User: The target is riboflavin synthase from an unclassified Nitrososphaerota.

Target sequence: MFTGIVEGTARVASVSAGAGDGRALRLTVELGRRAAGLRAGQSVALDGVCLTVTRRLAGGRCAFDVIGQTARLTSLGRVARGDRLNVERSMRAGARVEGHFVLGHVDGQGTVASAVRRGDETVLSIDVPARLARELPVRGSVAINGASMTVAARRGRRIRVHAIPHTLGLTNLGSLAAGDAVNVETDVLAKYALARSLPK

Starting antibody Fv: VH: EVQLLESGGGLVQPGGSLRLSCAASGITFDFRDLLYWVRQAPGKGLEWIGSIDLLFEGTTYYADSAKGRFTISRDNSKNTLYLQMNSLRAEDTAVYYCARQELTRSSDSSLWGQGTLVTVSS VL: DIQMTQSPSSLSASVGDRVTITCQASESDIYSTVAWYQQKPGKAPKLLIYRASRLESGVPSRFSGSGSGTDFTLTISSLQPEDFATYYCQQLYYGDDVWITFGGGTKVEIK

The predicted pose of the binder on its target:
Amino acid sequence: MFTGIVEGTARVASVSAGAGDGRALRLTVELGRRAAGLRAGQSVALDGVCLTVTRRLAGGRCAFDVIGQTARLTSLGRVARGDRLNVERSMRAGARVEGHFVLGHVDGQGTVASAVRRGDETVLSIDVPARLARELPVRGSVAINGASMTVAARRGRRIRVHAIPHTLGLTNLGSLAAGDAVNVETDVLAKYALARSLPK
Amino acid sequence: EVQLLESGGGLVQPGGSLRLSCAASGITFDFRDLLYWVRQAPGKGLEWIGSIDLLFEGTTYYADSAKGRFTISRDNSKNTLYLQMNSLRAEDTAVYYCARQELTRSSDSSLWGQGTLVTVSS
Amino acid sequence: DIQMTQSPSSLSASVGDRVTITCQASESDIYSTVAWYQQKPGKAPKLLIYRASRLESGVPSRFSGSGSGTDFTLTISSLQPEDFATYYCQQLYYGDDVWITFGGGTKVEIK
Repeated sequence: MFTGIVEGTARVASVSAGAGDGRALRLTVELGRRAAGLRAGQSVALDGVCLTVTRRLAGGRCAFDVIGQTARLTSLGRVARGDRLNVERSMRAGARVEGHFVLGHVDGQGTVASAVRRGDETVLSIDVPARLARELPVRGSVAINGASMTVAARRGRRIRVHAIPHTLGLTNLGSLAAGDAVNVETDVLAKYALARSLPK
Repeated sequence: EVQLLESGGGLVQPGGSLRLSCAASGITFDFRDLLYWVRQAPGKGLEWIGSIDLLFEGTTYYADSAKGRFTISRDNSKNTLYLQMNSLRAEDTAVYYCARQELTRSSDSSLWGQGTLVTVSS
Repeated sequence: DIQMTQSPSSLSASVGDRVTITCQASESDIYSTVAWYQQKPGKAPKLLIYRASRLESGVPSRFSGSGSGTDFTLTISSLQPEDFATYYCQQLYYGDDVWITFGGGTKVEIK
């Protein structure tokens, strides 16, 4: 369980073919000080994808296995050495939820339609699948690459979010450009509200 | 020089079989590459035949026109992609291209071979 | 099986003309991407545009792509003699399945 309050970015140190048997690739990520107290079996969100630490390595690095479905359906299948990923460690019991509840179960990818600097903010317009757009009401929450954002506007399948300077400084959202894919997770509360209203 | 080179085309009778090869030089296939075959009948458009997805230890995917008759495989030690074509029909007459698609965050580039002609006639 | 409907099937144009080619997908999907290819007689297709609007390295800036969802456009802002060719749109679906669909092609001829 996560909050969508990204703690910073971490550099991908290596990407290699997985061992097979459903494990498509292996990531080694330089978590630095954020690796303090992490052990194999614990969860970390990378660009909003919940992954399990498979091994703690020297120098604050951690290894993660990415299963085939996740590699195919999220941005993680395309990451390369040197890429920077948004990082959030899993919530402690009793922790405050400063953003919203984020499972780390990416619902799909969106495509950046535009990224426009407006003063000290960046306005991101993102095209999302129609099925996800219904779960993205204006003023509602969405996780974009694991960062909790507020939907500022929606027209059809295009949503707009505003990345403030704090978010731009801590996340990879400031490096997004038109055509870039982003991981999208809709608010779990929106999912449950829609499930009650759907025809059988 | 980085290139893909198809070979193994030629004349074959209906019902026959043919194996095409696609050899890469100047490049080694990345474990995330998508490799695929595309054909073009004389005077016609491009038709995808099938793909091999290296991420899943070579999972293969086929167009309906190829299912059950064509098999895609590869040999990593020879850096080569294969297309085995069985039960060939006159409508399989085409130039066959192989291609490699990069699928990283920074690149969706494709690399294509020059094509090899397959003629199916009696 | 997503169909890619490309139009027109052919057009005649003069050097310097603005040329627009359209492609419509039968459905939209987040795991689908659209590319544009140029093909000259006897040669392999050459990638021009990927991810609907991104210019491939080494491709002249007179080529541009636009569109999202199901409707996509290739534009040549000022047609050059070397641009007389056949153009194809392509959709790549890469998700829980893999498949590729090409449009029927557009032949651009000298008027």

Expert: All structures and binding outcomes here are computed predictions, not laboratory measurements.

User: Numbering each chain sequentially, what does leucine in place of light-chain Ile30 do?

Expert: The modelled interaction gets weaker. In CDR-L1, isoleucine rests against target Gln109 and Pro129, whereas the leucine mutant cannot be placed reliably on the target. The two are similar in size, so shape may matter here.

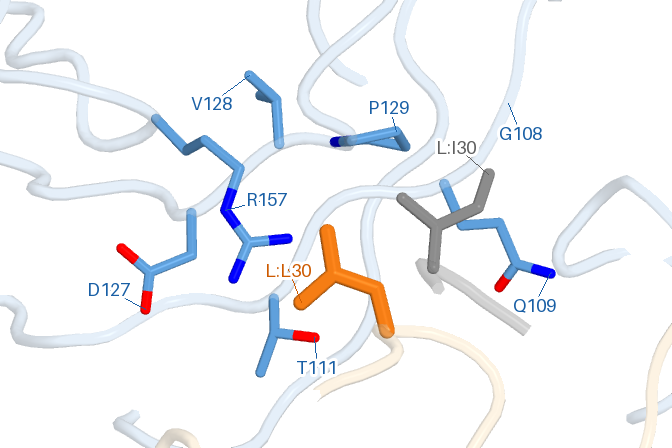
Leucine (orange) in place of light-chain Ile30 (gray), with target residues including Gln109 and Pro129 in blue. In every panel, a dashed line is a polar contact in that particular model; some don't hold up in repeat predictions, and the text doesn't count them.

User: And leucine in place of heavy-chain Phe31?

Expert: It comes out behind in the prediction. This CDR-H1 ring lies on target strand residues Val15, Ser16, Ala17 and Leu25. Leucine yields no dependable binding arrangement, perhaps because it cannot cover that patch as a flat ring does.

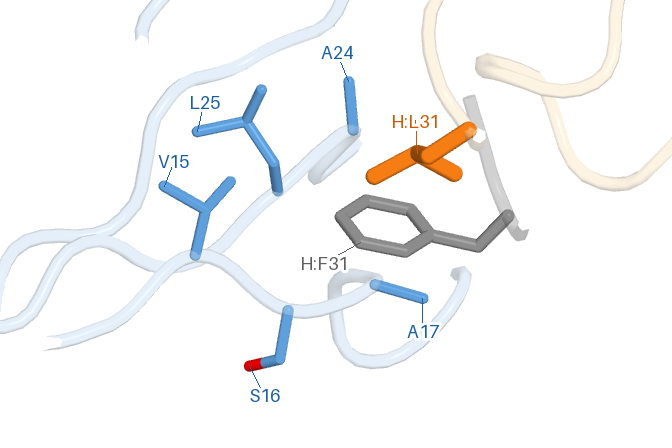
Leucine in place of heavy-chain Phe31, beside target Val15 to Ala17 and Leu25.

User: What about asparagine in place of light-chain Tyr31?

Expert: Predicted affinity is about unchanged, so the starting design remains the parent. The CDR-L1 tyrosine only grazes target Arg72, Leu73 and Gln109, probably leaving little to lose. Asparagine makes no lasting contact, while light-chain Ile30 gains one with target Gly110.

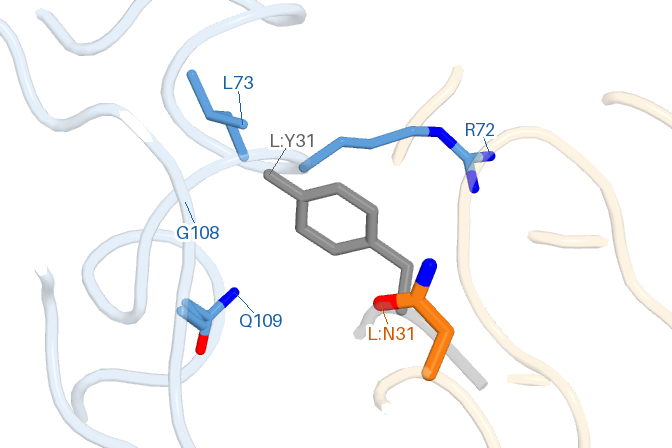
Asparagine in place of light-chain Tyr31, near target Arg72, Leu73 and Gln109.

User: How does alanine in place of heavy-chain Phe31 fare?

Expert: Predicted affinity decreases. As with leucine, the complex becomes uncertain. A methyl group presumably leaves most of the strand patch uncovered.

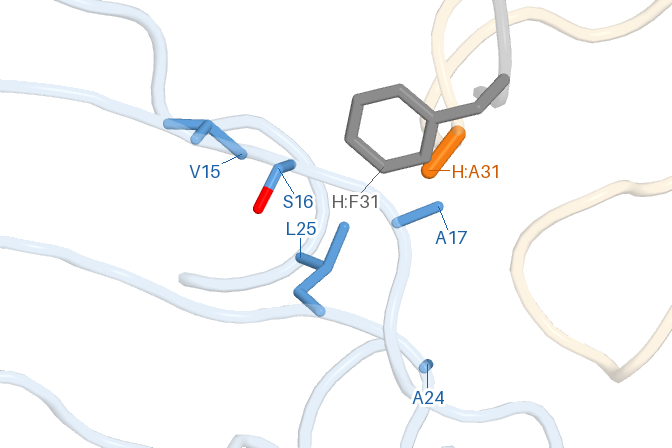
Alanine in place of heavy-chain Phe31, beside target Val15 to Ala17 and Leu25.

User: And tryptophan in place of heavy-chain Phe31?

Expert: It is predicted to be tolerated, without an advantage, so phenylalanine stays. Tryptophan covers the same residues, supporting an aromatic preference. Heavy-chain Leu103 and Thr104 gain backbone hydrogen bonds to target Arg78, while heavy-chain Leu55 loses target Ala24 and heavy-chain Tyr61 loses its bond to target Arg72.

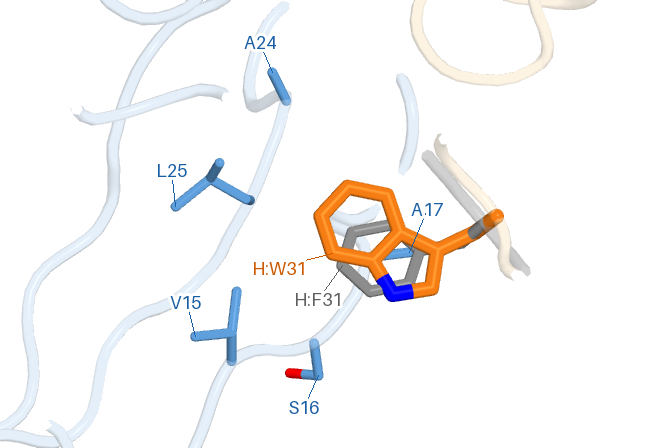
Tryptophan in place of heavy-chain Phe31, beside target Val15 to Ala17 and Leu25.

User: What happens with leucine in place of heavy-chain Phe56?

Expert: The modelled interaction gets stronger, and this mutant becomes the parent. In CDR-H2, leucine meets target helix residues Gly68 and Arg72 just as phenylalanine does. Heavy-chain Arg32 and Glu57 gain hydrogen bonds to the target backbone at Gly77 and Asp21, respectively, and light-chain Ile30 reaches target Gly110. The smaller side chain may let the surrounding loops settle closer.

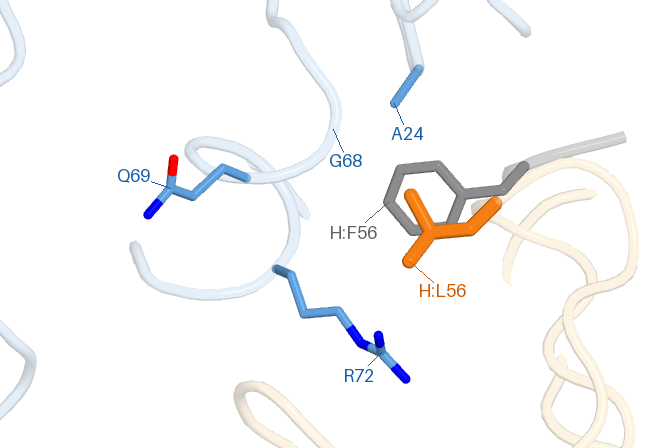
Leucine in place of heavy-chain Phe56, near target Gly68 and Arg72.

User: What about tyrosine in place of heavy-chain Glu57?

Expert: It comes out level in the prediction and is not kept. This CDR-H2 position still touches target Gly20, while its hydrogen bond to the target backbone moves from Asp21 to Gly18. Light-chain Tyr31 loses a bond to target Gln109. The ring seems to rearrange contacts without net benefit.

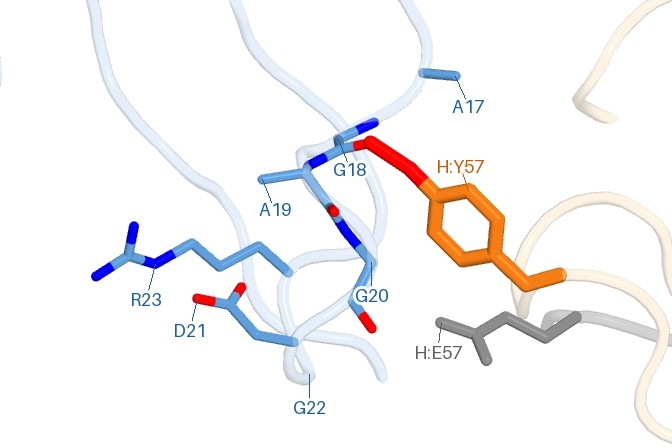
Tyrosine in place of heavy-chain Glu57, beside target Gly18, Gly20 and Asp21.

User: And leucine in place of heavy-chain Arg32?

Expert: That is predicted to be severely damaging. The CDR-H1 arginine hydrogen-bonds to the backbone of target Gly77 and Val79. A leucine side chain cannot do that, which may be why no credible complex emerges.

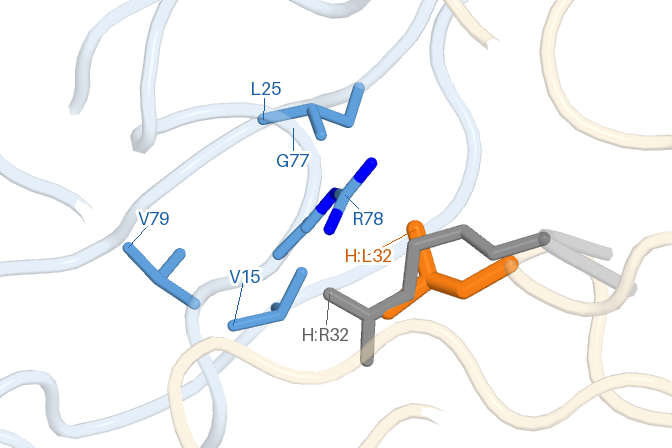
Leucine in place of heavy-chain Arg32, near target Gly77 to Val79.

User: What does tyrosine in place of light-chain Arg51 do?

Expert: Predicted affinity holds steady, and the parent stays. This CDR-L2 arginine sits near the similarly positive target Arg78, and tyrosine replaces that pairing with a hydrogen bond. The contacts do not explain why this brings no gain.

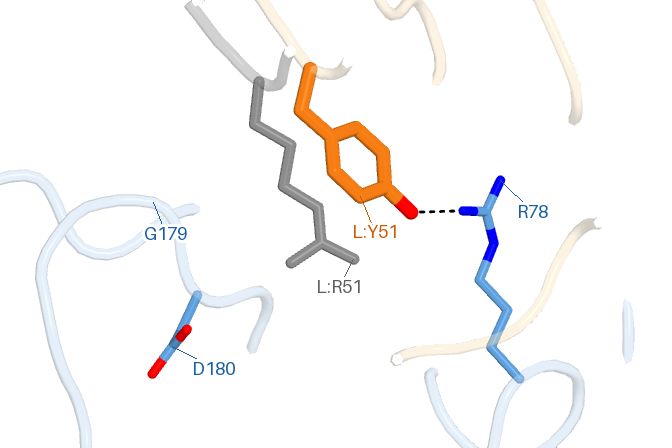
Tyrosine in place of light-chain Arg51, near target Arg78, Gly179 and Asp180.

User: How about valine in place of heavy-chain Leu55, together with lysine in place of light-chain Arg51?

Expert: The pair comes out far behind in the prediction, with no trustworthy placement on the target. Valine may be too short to reach target Ala24 as the CDR-H2 leucine does, while lysine retains the positive charge that lies near target Arg78 in the parent. Neither substitution can be blamed separately.

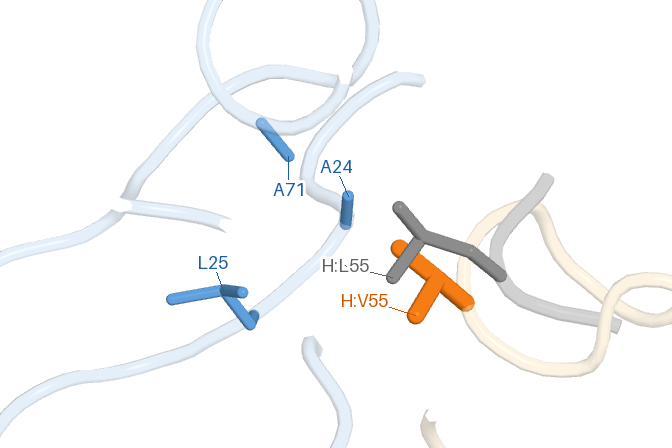
Valine in place of heavy-chain Leu55, near target Ala24, Leu25 and Ala71.

User: And histidine in place of heavy-chain Glu57?

Expert: Predicted affinity increases, and histidine is carried forward. It keeps the contact with target Gly20 and bonds to the target backbone at Ala19 and Arg23 instead of Asp21. A compact ring that can donate and accept hydrogen bonds may fit this glycine-rich loop better than glutamate or tyrosine.

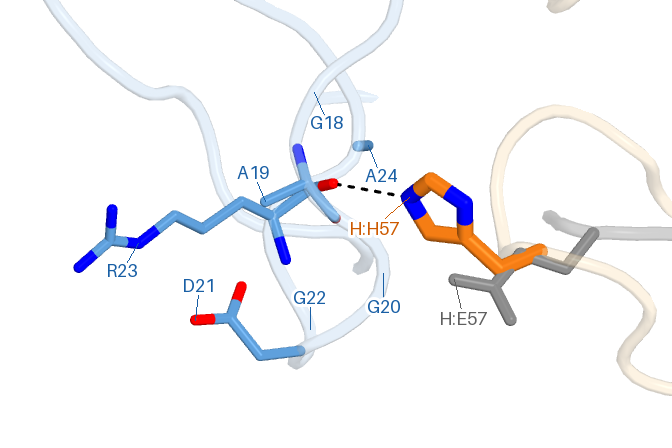
Histidine in place of heavy-chain Glu57, beside target Ala19, Gly20 and Arg23.

User: What about glutamine in place of light-chain Tyr94?

Expert: The modelled interaction gets much weaker. The CDR-L3 tyrosine leans on target Arg72, whereas glutamine merely brushes it and target Arg78. Light-chain Tyr31 also loses its hold on target Gln109. The ring probably offers arginine a broad surface that a flexible amide cannot.

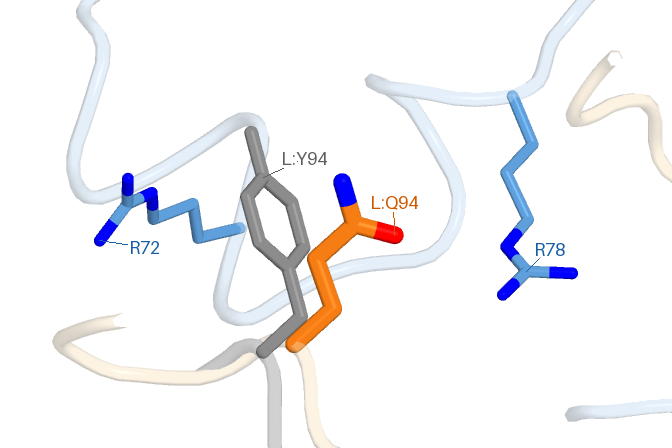
Glutamine in place of light-chain Tyr94, near target Arg72 and Arg78.

User: How does proline in place of light-chain Ile30 fare?

Expert: It is predicted to be advantageous and joins the parent. Proline retains target Gly110 and Pro129, trades target Gln109 for Val128, and adds a backbone hydrogen bond to target Thr111. Meanwhile, heavy-chain Leu56 shifts from target Arg72 to Gly22 and Ala24, and heavy-chain His57 loses its bond to target Arg23. Unlike leucine, proline restricts the backbone, possibly holding CDR-L1 in a suitable shape.

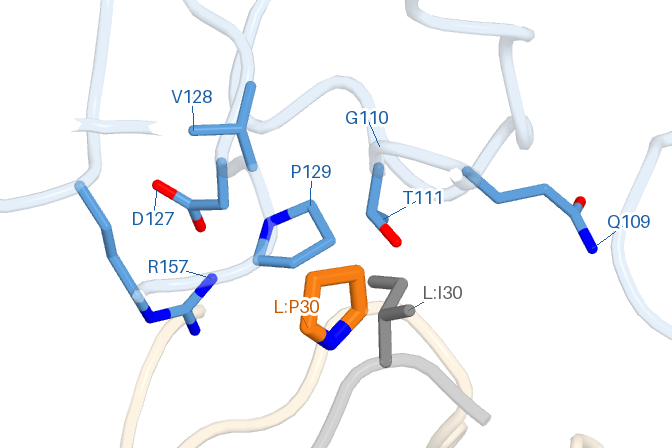
Proline in place of light-chain Ile30, near target Gly110, Thr111, Val128 and Pro129.

User: What about histidine in place of heavy-chain Arg32, with proline in place of light-chain Tyr31?

Expert: This mutant comes out ahead in the prediction, and both substitutions are kept. Histidine preserves the bond to the backbone of target Val79, gives up the one to target Gly77, and nestles against target Arg78 and Ala80. Proline still touches target Gln109 but loses tyrosine's hydrogen bonds and its contact with target Leu73.

Heavy-chain Leu55 gains target Gly77, while heavy-chain Leu56 and His57 return to target Arg72 and Arg23, respectively. Less positive charge near target Arg78 or a stiffer CDR-L1 could help, but their effects cannot be separated.

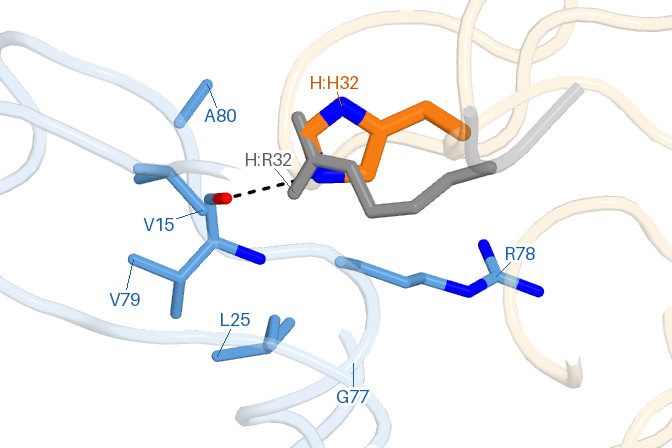
Histidine in place of heavy-chain Arg32, beside target Gly77 to Ala80.

User: And leucine in place of light-chain Gly95?

Expert: Predicted affinity decreases. The CDR-L3 glycine hardly reaches target Arg72, whereas leucine bonds to it through its backbone and touches target Leu73. Light-chain Asp29 also gains target Ala130. However, heavy-chain Arg105 loses its bond to target Ser75, and light-chain Pro30 loses target Gly110 and Asp127. Those losses may outweigh the gains.

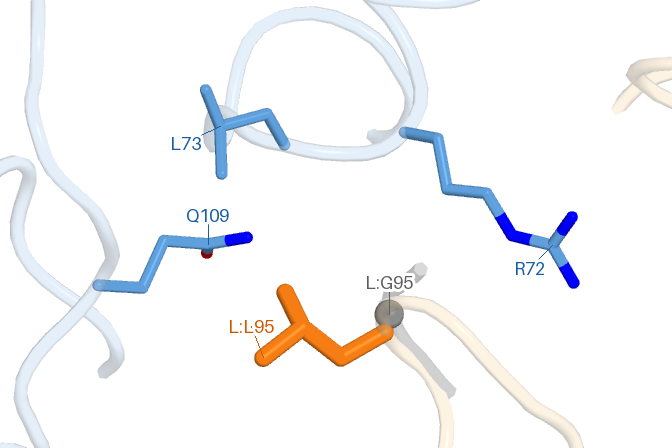
Leucine in place of light-chain Gly95, near target Arg72, Leu73 and Gln109.

User: What happens with tyrosine in place of both heavy-chain Leu55 and Leu56?

Expert: Together they are predicted to be highly damaging. The tyrosines hydrogen-bond to the target backbone at Gly77 and Arg23, but abandon the leucines' contacts with target Ala24, Gly68, Ala71 and Arg72. Heavy-chain His32 and Leu103 lose target Arg78, and heavy-chain His57 loses its bond to target Arg23. Despite new light-chain contacts, the combined bulk seems to displace CDR-H2 from the helix.

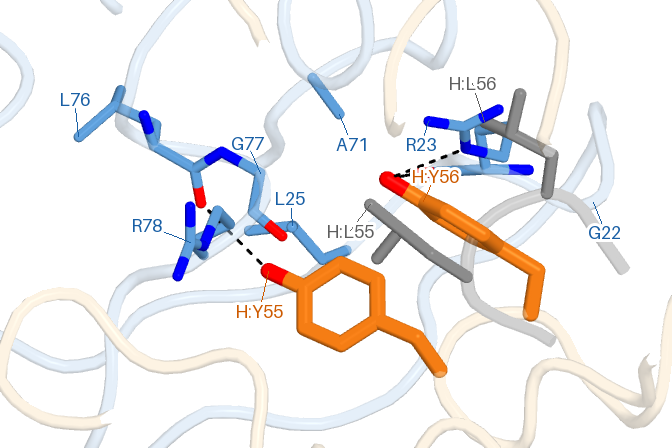
Tyrosines in place of heavy-chain Leu55 and Leu56, near target Arg23, Leu25, Ala71 and Gly77.

User: Which design is best overall, and what does this target want?

Expert: The best has histidine in place of heavy-chain Arg32 and Glu57, leucine in place of heavy-chain Phe56, and proline in place of light-chain Ile30 and Tyr31. It comes out far ahead of the start in the prediction, with a confidently modelled interface.

Final design: VH: EVQLLESGGGLVQPGGSLRLSCAASGITFDFHDLLYWVRQAPGKGLEWIGSIDLLLHGTTYYADSAKGRFTISRDNSKNTLYLQMNSLRAEDTAVYYCARQELTRSSDSSLWGQGTLVTVSS VL: DIQMTQSPSSLSASVGDRVTITCQASESDPPSTVAWYQQKPGKAPKLLIYRASRLESGVPSRFSGSGSGTDFTLTISSLQPEDFATYYCQQLYYGDDVWITFGGGTKVEIK

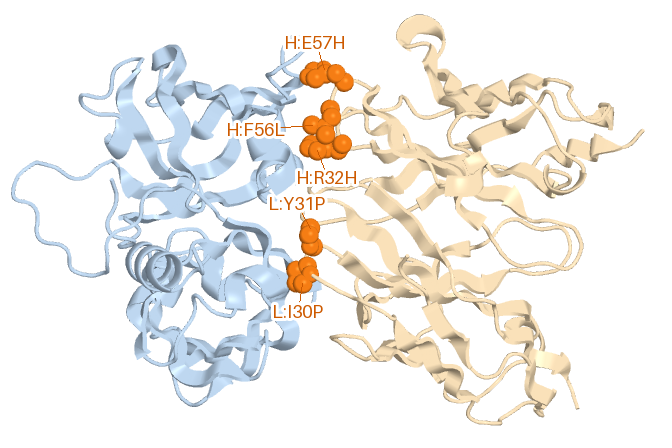
The final complex, with the target pale blue, the binder pale orange and the substituted side chains as orange spheres.

In the heavy chain, the predictions favor an aromatic ring at 31 against the target strand, and hydrogen-bonding side chains at 32 and 57, here histidines, facing exposed target backbone. Leucines suit heavy-chain 55 and 56 beside the helix. In the light chain, they favor proline at 30 and tyrosine at 94, while proline at 31 is supported only alongside heavy-chain His32.

Salt bridges also carry the modelled interface: heavy-chain Arg105 with target Asp47, heavy-chain Asp108 with target Arg78, and light-chain Arg51 and Arg54 with target Asp180. Of these, only light-chain Arg51 is varied, and it tolerates tyrosine.

The predictions argue against smaller aliphatic residues at heavy-chain 31, leucine at heavy-chain 32, paired tyrosines at heavy-chain 55 and 56, and heavy-chain Val55 combined with light-chain Lys51. In the light chain, they disfavor glutamine at 94 and leucine at 30 or 95.